The target is a DUF4384 domain-containing protein from Bacteroidales, and the starting design is a helical minibinder of 92 residues.

Target sequence: MSFTTVNADDDVKVVISTSKSTNYVLYPAITGVFLKLDTRDGTIQAIVPSNPKKNRVLNAEPLALDKKPGRFEMYPTDSSWVWVLFDSETGNLWNVNWNAKSIVLSKIPVTEAAY

Starting binder sequence: GAEELRRRLERMREVVRRDFRAGPRETFAELERLDPELAARLRRQAEEQAENFGVDLDGEEDEDDEDVQIFLAAASRDLERALERAIAELEQ

The site consists mostly of loops, where the target's hydrophobic Ile30, Val33, Trp81 and Trp98 lie among polar residues such as Lys54, Ser80, Asn99 and Lys101. The binder meets this surface with its third and fourth helices. All structures and outcomes here are computed, and no binding has been measured.

## Trial 1: positions 49 and 53

When Gln49Ser + Phe53Trp is introduced, the predicted complex is about as tight as before. Both positions lie in helix 3. Serine preserves glutamine's packing and hydrogen bonding with target Trp81, while tryptophan adds contact with target Trp98 and a hydrogen bond to Asn99. Helix 4, however, loses contacts with target Ser79, Ser80 and Trp81, which may offset these gains. The starting design remains the current lead.

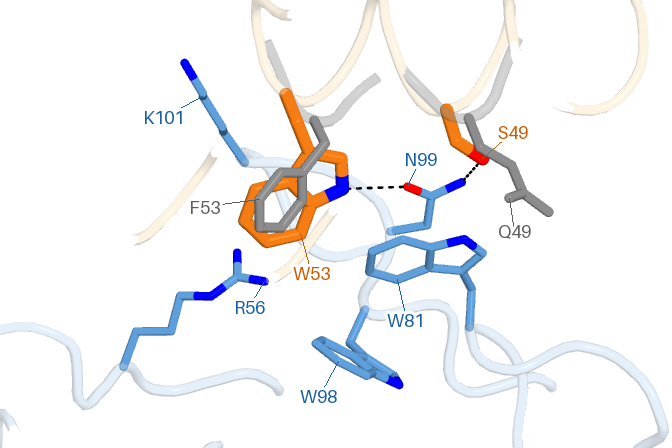
Gln49Ser + Phe53Trp near target Trp81, Trp98 and Asn99, with old side chains in gray, new ones in orange and target residues in blue. Dashes in these pictures mark polar contacts in a single prediction; the text counts only contacts that most of the models share.

## Trial 2: positions 49, 53 and 67

The Gln49His + Phe53Glu + Asp67Gln variant looks, in prediction, like a far worse binder than the current lead. It has no reliable placement on the target, so only the old contacts offer clues. Glutamate puts a charge where phenylalanine rests against target Trp81 and Asn99, and neutral glutamine cannot reproduce the salt bridge from binder Asp67 to target Lys54.

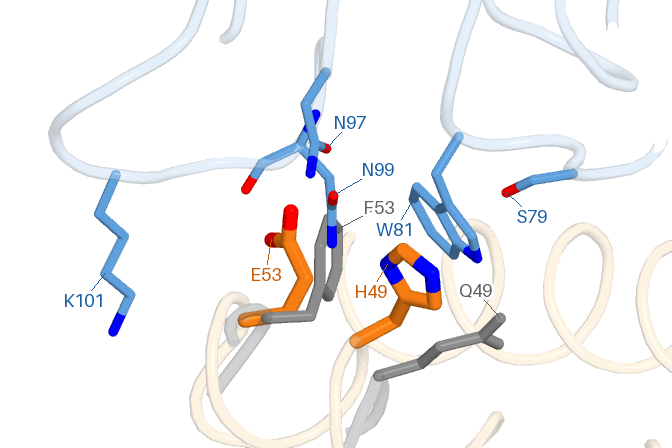
Gln49His and Phe53Glu near target Trp81, Asn99 and Lys101.

## Trial 3: positions 49 and 77

Under Gln49Phe + Arg77Ser, interaction with the target is expected to be strongly disfavored, and the bound geometry is uncertain. Phenylalanine cannot supply glutamine's side-chain hydrogen bond to target Trp81. In helix 4, serine is probably too short to replace an arginine that lies against target Ile30 and hydrogen-bonds to Ser80 and the Ala29 backbone.

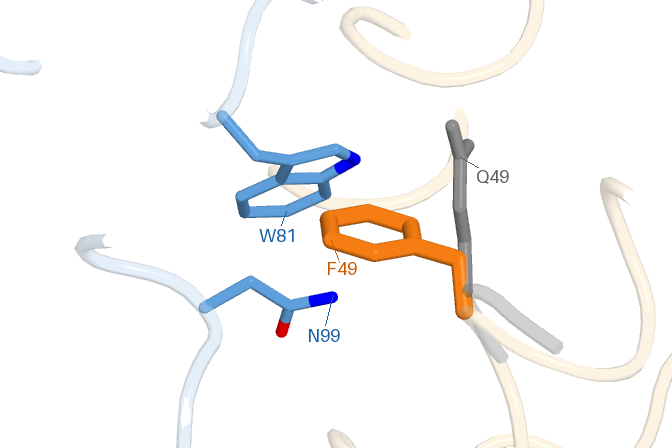
Gln49Phe, overlaid on the earlier pose, beside target Trp81 and Asn99.

## Trial 4: positions 49, 52 and 61

Our reading of Gln49Pro + Asn52Ile + Glu61Gly is a large loss in predicted affinity, with no dependable pose. In the current lead, Asn52 only grazes target Asn99 and Lys101, and the loop residue Glu61 makes no lasting contact. Proline lacks a backbone amide hydrogen and may distort helix 3 beside target Trp81, although its effect is not isolated.

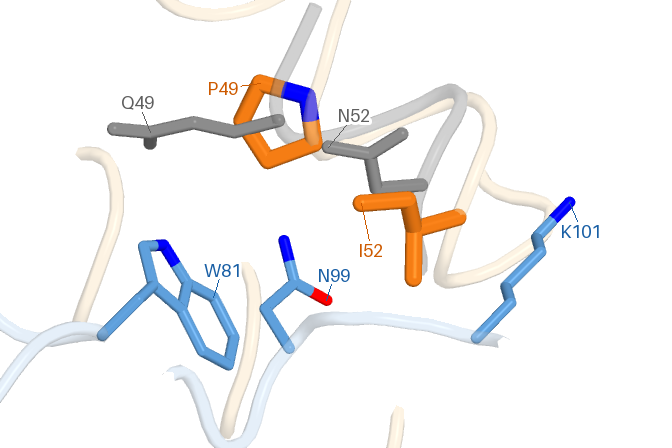
Gln49Pro and Asn52Ile, overlaid on the earlier pose, near target Trp81, Asn99 and Lys101.

## Trial 5: positions 49 and 74

Our model suggests that Gln49Tyr + Ala74Leu severely hinders recognition of the target. Binder Ala74 nestles against target Ile30 and Trp81, close enough for its backbone to hydrogen-bond to Ser80, and binder Gln49 also touches Trp81. Enlarging both may crowd that ring, but the variant's placement is too uncertain to confirm this.

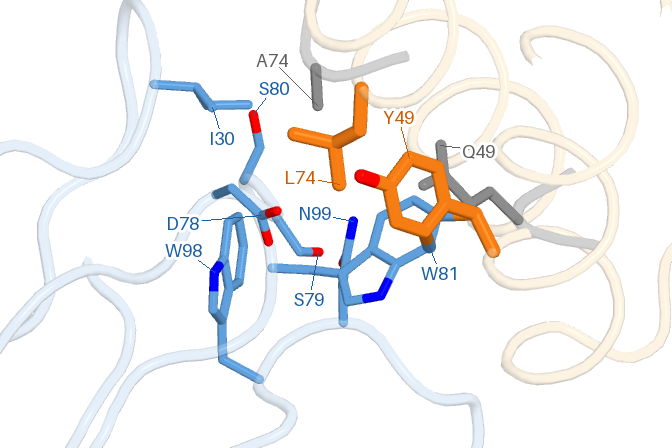
Gln49Tyr + Ala74Leu near target Ile30, Ser80 and Trp81.

## Trial 6: positions 49, 51 and 71

The Gln49Ser + Glu51Asp + Phe71Trp variant is built from the current lead and is predicted to be the stronger binder. Ser49 gives up glutamine's hydrogen bond to target Trp81 but still touches the ring and keeps its backbone bond to Asn99. Asp51 forms a salt bridge with target Lys101, where glutamate offered a backbone hydrogen bond. In helix 4, Trp71 presents a broader aromatic surface than phenylalanine to target Trp81.

Charge pairing and aromatic packing plausibly outweigh the losses, which include a hydrogen bond from binder Asp78 to target Ser79. No single mutation can be credited, and all three pass into the new current lead.

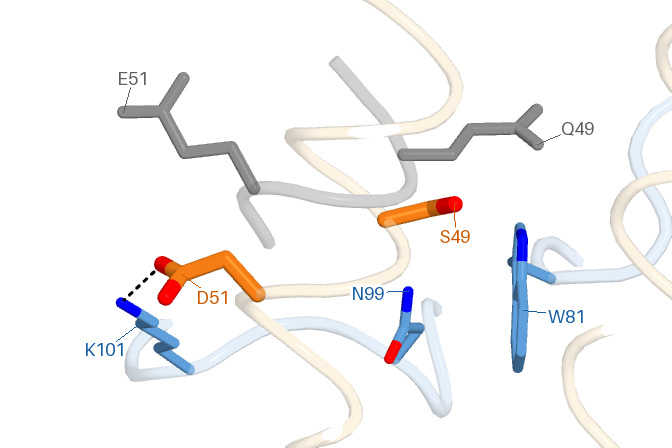
Gln49Ser and Glu51Asp beside target Trp81, Asn99 and Lys101.

## Trial 7: positions 15 and 23

When Val15Glu + Gly23Ala is introduced, the predicted complex is far weaker and its arrangement unresolved. Neither original residue holds a steady contact with the target, so the interface does not explain the result. A new charge in helix 1, or the loss of a flexible loop glycine, might disturb the binder's own fold.

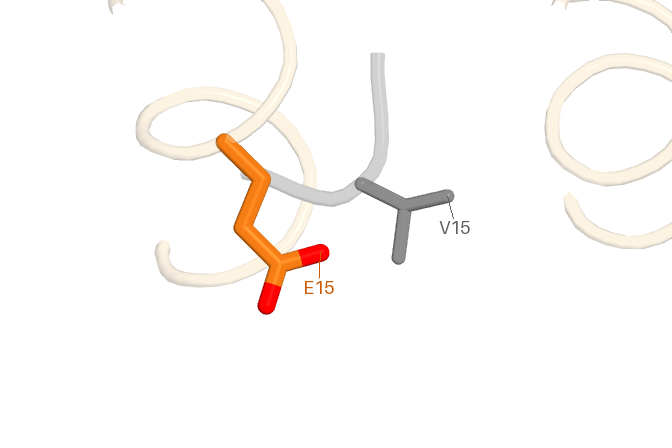
Val15Glu, overlaid on the earlier pose, with no target residue close enough to draw.

## Trial 8: positions 47, 49 and 66

The modelled Glu47Phe + Ser49Pro + Glu66Asp variant looks like a much worse binder than the current lead and cannot be placed with confidence. Proline again risks bending helix 3 where serine meets target Trp81 and Asn99. Shortening Glu66 in helix 4 could also break its hydrogen bond to target Ser50, whereas binder Glu47 has no stable contact to lose.

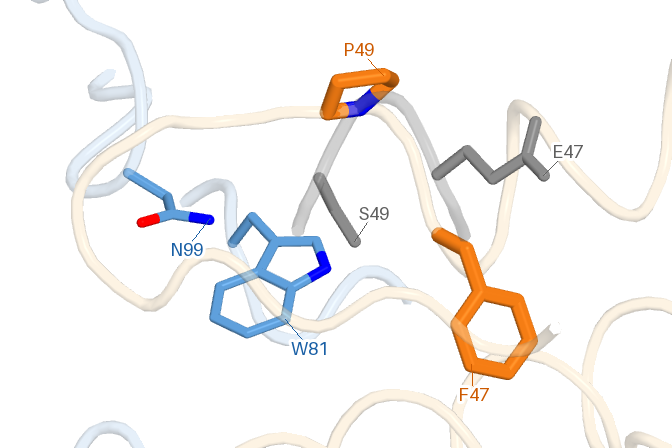
Glu47Phe and Ser49Pro with target Trp81 and Asn99.

## Trial 9: positions 52, 81 and 85

Under Asn52His + Arg81His + Arg85His, interaction is predicted to be heavily disfavored, leaving no trustworthy pose. In the current lead, Asn52 rests on target Asn99, Arg81 hydrogen-bonds to the backbone of target Asp78, and Arg85 just brushes that aspartate. Histidine, shorter than arginine and mostly neutral, may be a poor partner for this acidic loop.

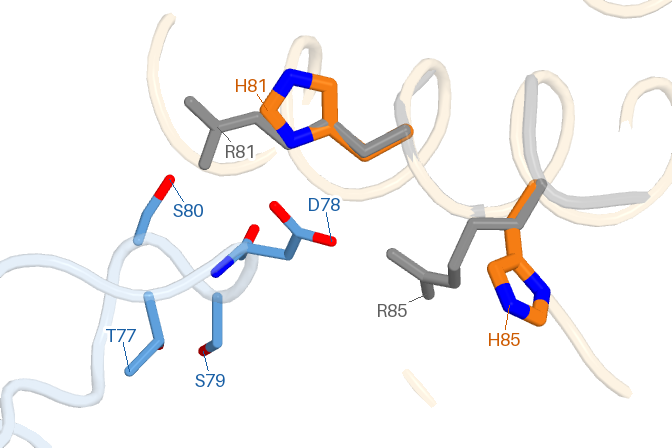
Arg81His and Arg85His, overlaid on the earlier pose, near target Thr77 to Ser80.

## Trial 10: positions 49, 78 and 81

The computed result for Ser49Val + Asp78Ile + Arg81His points to a large loss in affinity. The new contacts are uncertain, but isoleucine cannot make the side-chain hydrogen bonds that tie binder Asp78 to target Ser80. Histidine may fall short of the target Asp78 backbone, and branched valine may sit awkwardly in the helix beside target Trp81.

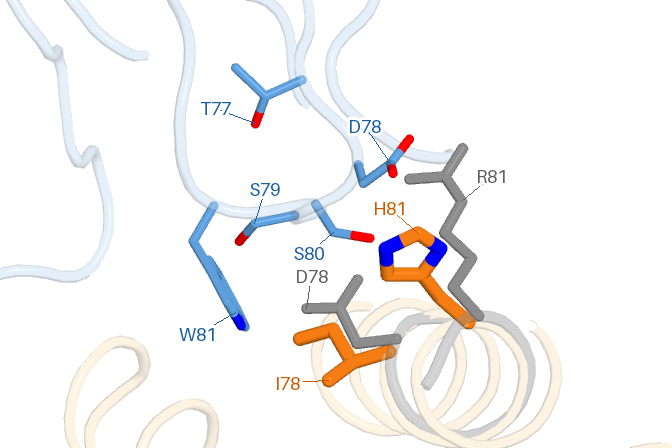
Asp78Ile and Arg81His, overlaid on the earlier pose, near target Thr77 to Trp81.

## Trial 11: positions 49, 52 and 78

Our model suggests that Ser49Asn + Asn52Ser + Asp78His greatly hinders recognition, and it settles on no clear binding mode. The original residues contact target Trp81, Asn99, Ser79 and Ser80. All the replacements are polar, so polarity alone seems insufficient here, and side-chain size or charge may also matter.

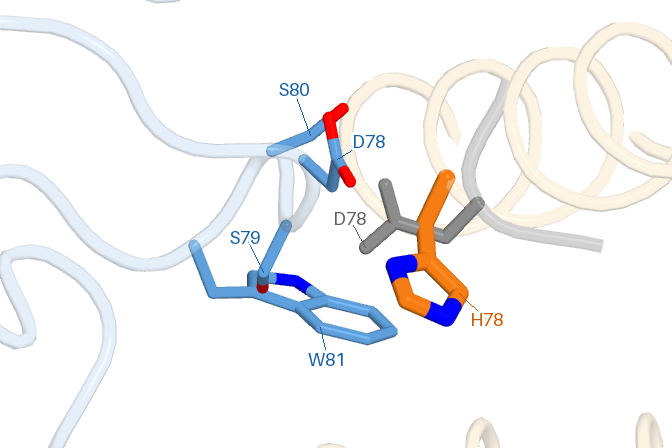
Binder Asp78His beside target Asp78, Ser79, Ser80 and Trp81.

## Trial 12: positions 30, 49 and 52

Built from the current lead, Glu30Leu + Ser49Pro + Asn52Pro is predicted to be much the weaker binder, with no credible pose. Glu30 in helix 2 has no regular contact with the target. The prolines replace residues that touch target Trp81 and Asn99 and, about a turn apart, probably disrupt that part of helix 3.

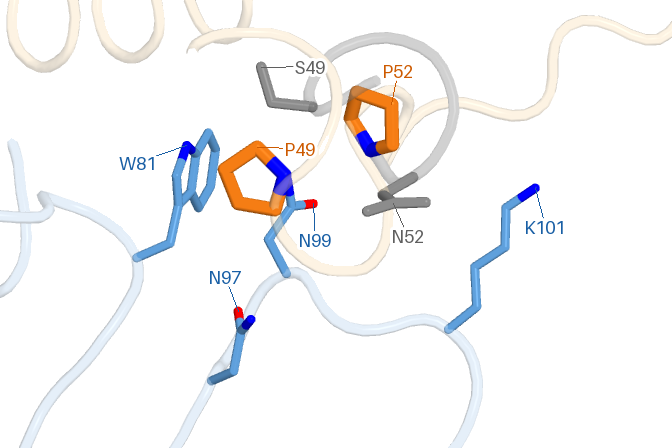
Ser49Pro and Asn52Pro, overlaid on the earlier pose, near target Trp81, Asn99 and Lys101.

## Trial 13: positions 40 and 47

When Ala40Arg + Glu47Leu is introduced, the predicted complex is tighter. Neither helix 3 position engages the target steadily, before or after, so direct contacts do not account for the gain. A more stable helix or a less negative overall charge is a possible cause. Both mutations are carried forward in the current lead.

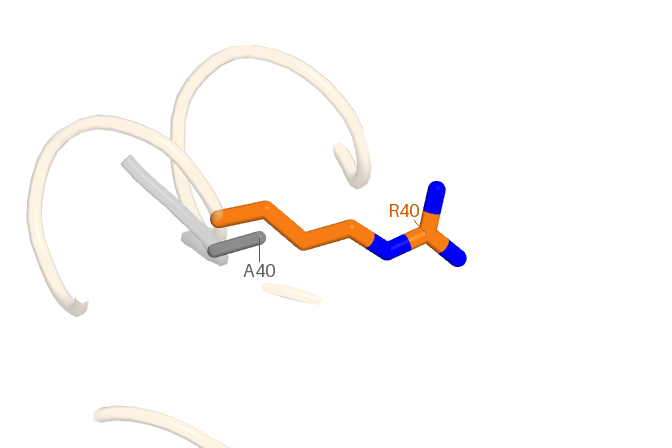
Ala40Arg, with no target residue near enough to appear.

## Trial 14: positions 74, 78 and 81

The Ala74Gly + Asp78Asn + Arg81Leu variant looks like a worse binder than the current lead in the model. Glycine keeps the backbone bond to target Ser80 but loses alanine's packing against Ile30 and Trp81. Asn78 trades some contact with target Ser80 for a hydrogen bond to Ser79 and contact with Trp81. Leu81 lies along the same loop without arginine's bond to the target Asp78 backbone.

Binder Ala73 also leaves target Ile30, and binder Arg77 loses its hydrogen bonds. Despite new contacts elsewhere, helix 4 appears less well seated, and the mutations are not retained.

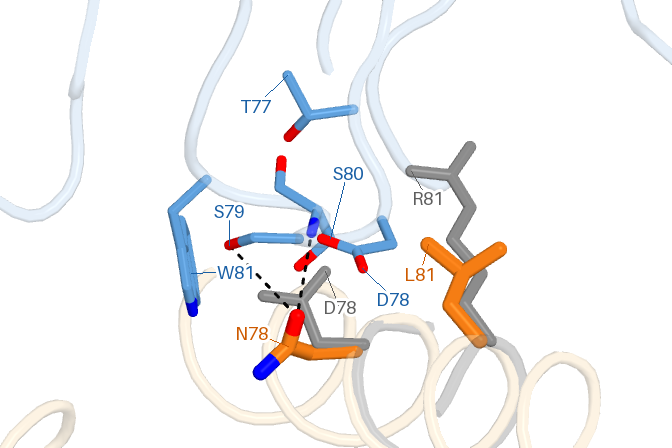
Asp78Asn and Arg81Leu near target Thr77 to Trp81, with the old binder overlaid on the new pose.

## Trial 15: positions 53, 66 and 73

Under Phe53Trp + Glu66Pro + Ala73Leu, interaction with the target is expected to be favored. Compared with phenylalanine, Trp53 leaves target Trp81 and reaches Val33 and Lys54, still touching Trp98 and Asn99, while its backbone hydrogen bond moves from Asn99 to Lys54. In helix 4, Pro66 keeps contact with target Ser50 without glutamate's hydrogen bond. Leu73 covers target Thr31 as well as the Ile30 that alanine touched.

Binder Asp67 loses its salt bridge to target Lys54 but gains packing against Asn51, and binder Ile70 reaches target Gly32. Broader packing may compensate for the lost polar contacts. Phe53Trp also belongs to the neutral pair in trial 1, so its own contribution is unclear. This variant becomes the current lead.

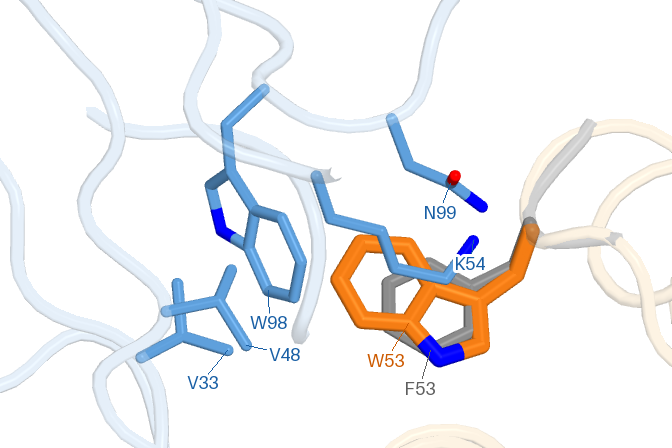
Phe53Trp among target Val33, Lys54, Trp98 and Asn99, with the old binder overlaid on the new pose.

## Trial 16: positions 74, 81 and 85

Our reading of Ala74Leu + Arg81Asp + Arg85Met is a steep fall in predicted affinity, without a well-defined complex. As in trial 5, leucine may overfill the space beside target Ile30 and Trp81. Aspartate replaces a hydrogen-bonding arginine with a charge that could repel target Asp78, and methionine removes another nearby positive charge.

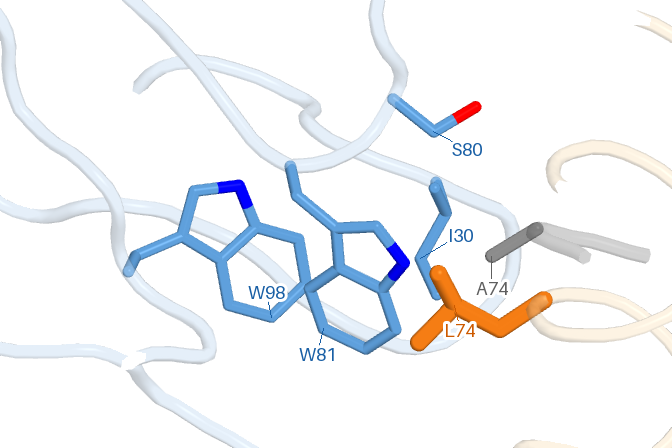
Ala74Leu beside target Ile30, Ser80, Trp81 and Trp98.

## The resulting design and its interface

The best design is that of trial 15, which includes the mutations of trials 6 and 13 and is predicted to bind far better than the starting design.

Final binder sequence: GAEELRRRLERMREVVRRDFRAGPRETFAELERLDPELARRLRRQALESADNWGVDLDGEEDEDDPDVQIWLLAASRDLERALERAIAELEQ

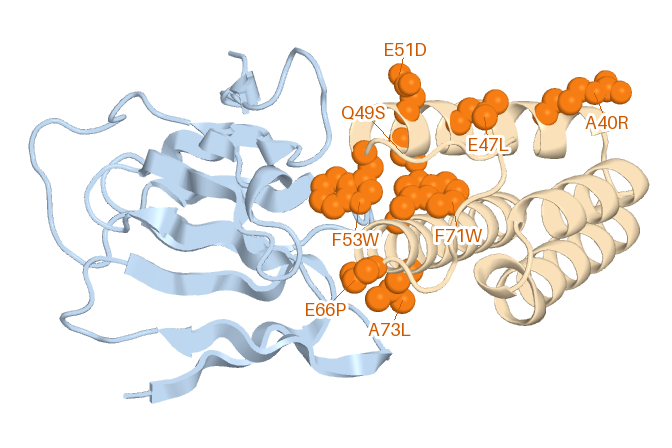
The whole final complex, with the target in pale blue, the binder in pale orange and side chains that differ from the start as orange spheres.

The predictions favor a binder that surrounds target Trp81 with closely fitted side chains: a small serine at 49, a tryptophan at 71 and an alanine at 74. Binder Trp53, Ile70 and Leu73 extend the hydrophobic cover across target Trp98, Val33 and Ile30, with binder Arg77 also against Ile30. Around this core, the favored polar pairings are binder Asp51 with target Lys101, binder Asn52 with target Asn99, binder Asp67 with target Asn51, binder Asp78 with target Ser80, and binder Arg81 with the backbone of target Asp78.

Every trial combines mutations, so rules for single positions remain inferences. The predictions argue against proline at 49 or 52, although it is accommodated at 66, and against aromatic residues at 49, an acid at 53, leucine or glycine at 74, and replacement of binder Arg77, Asp78 or Arg81. Away from the interface, they favor keeping binder Val15 and Gly23 and pairing arginine at 40 with leucine at 47.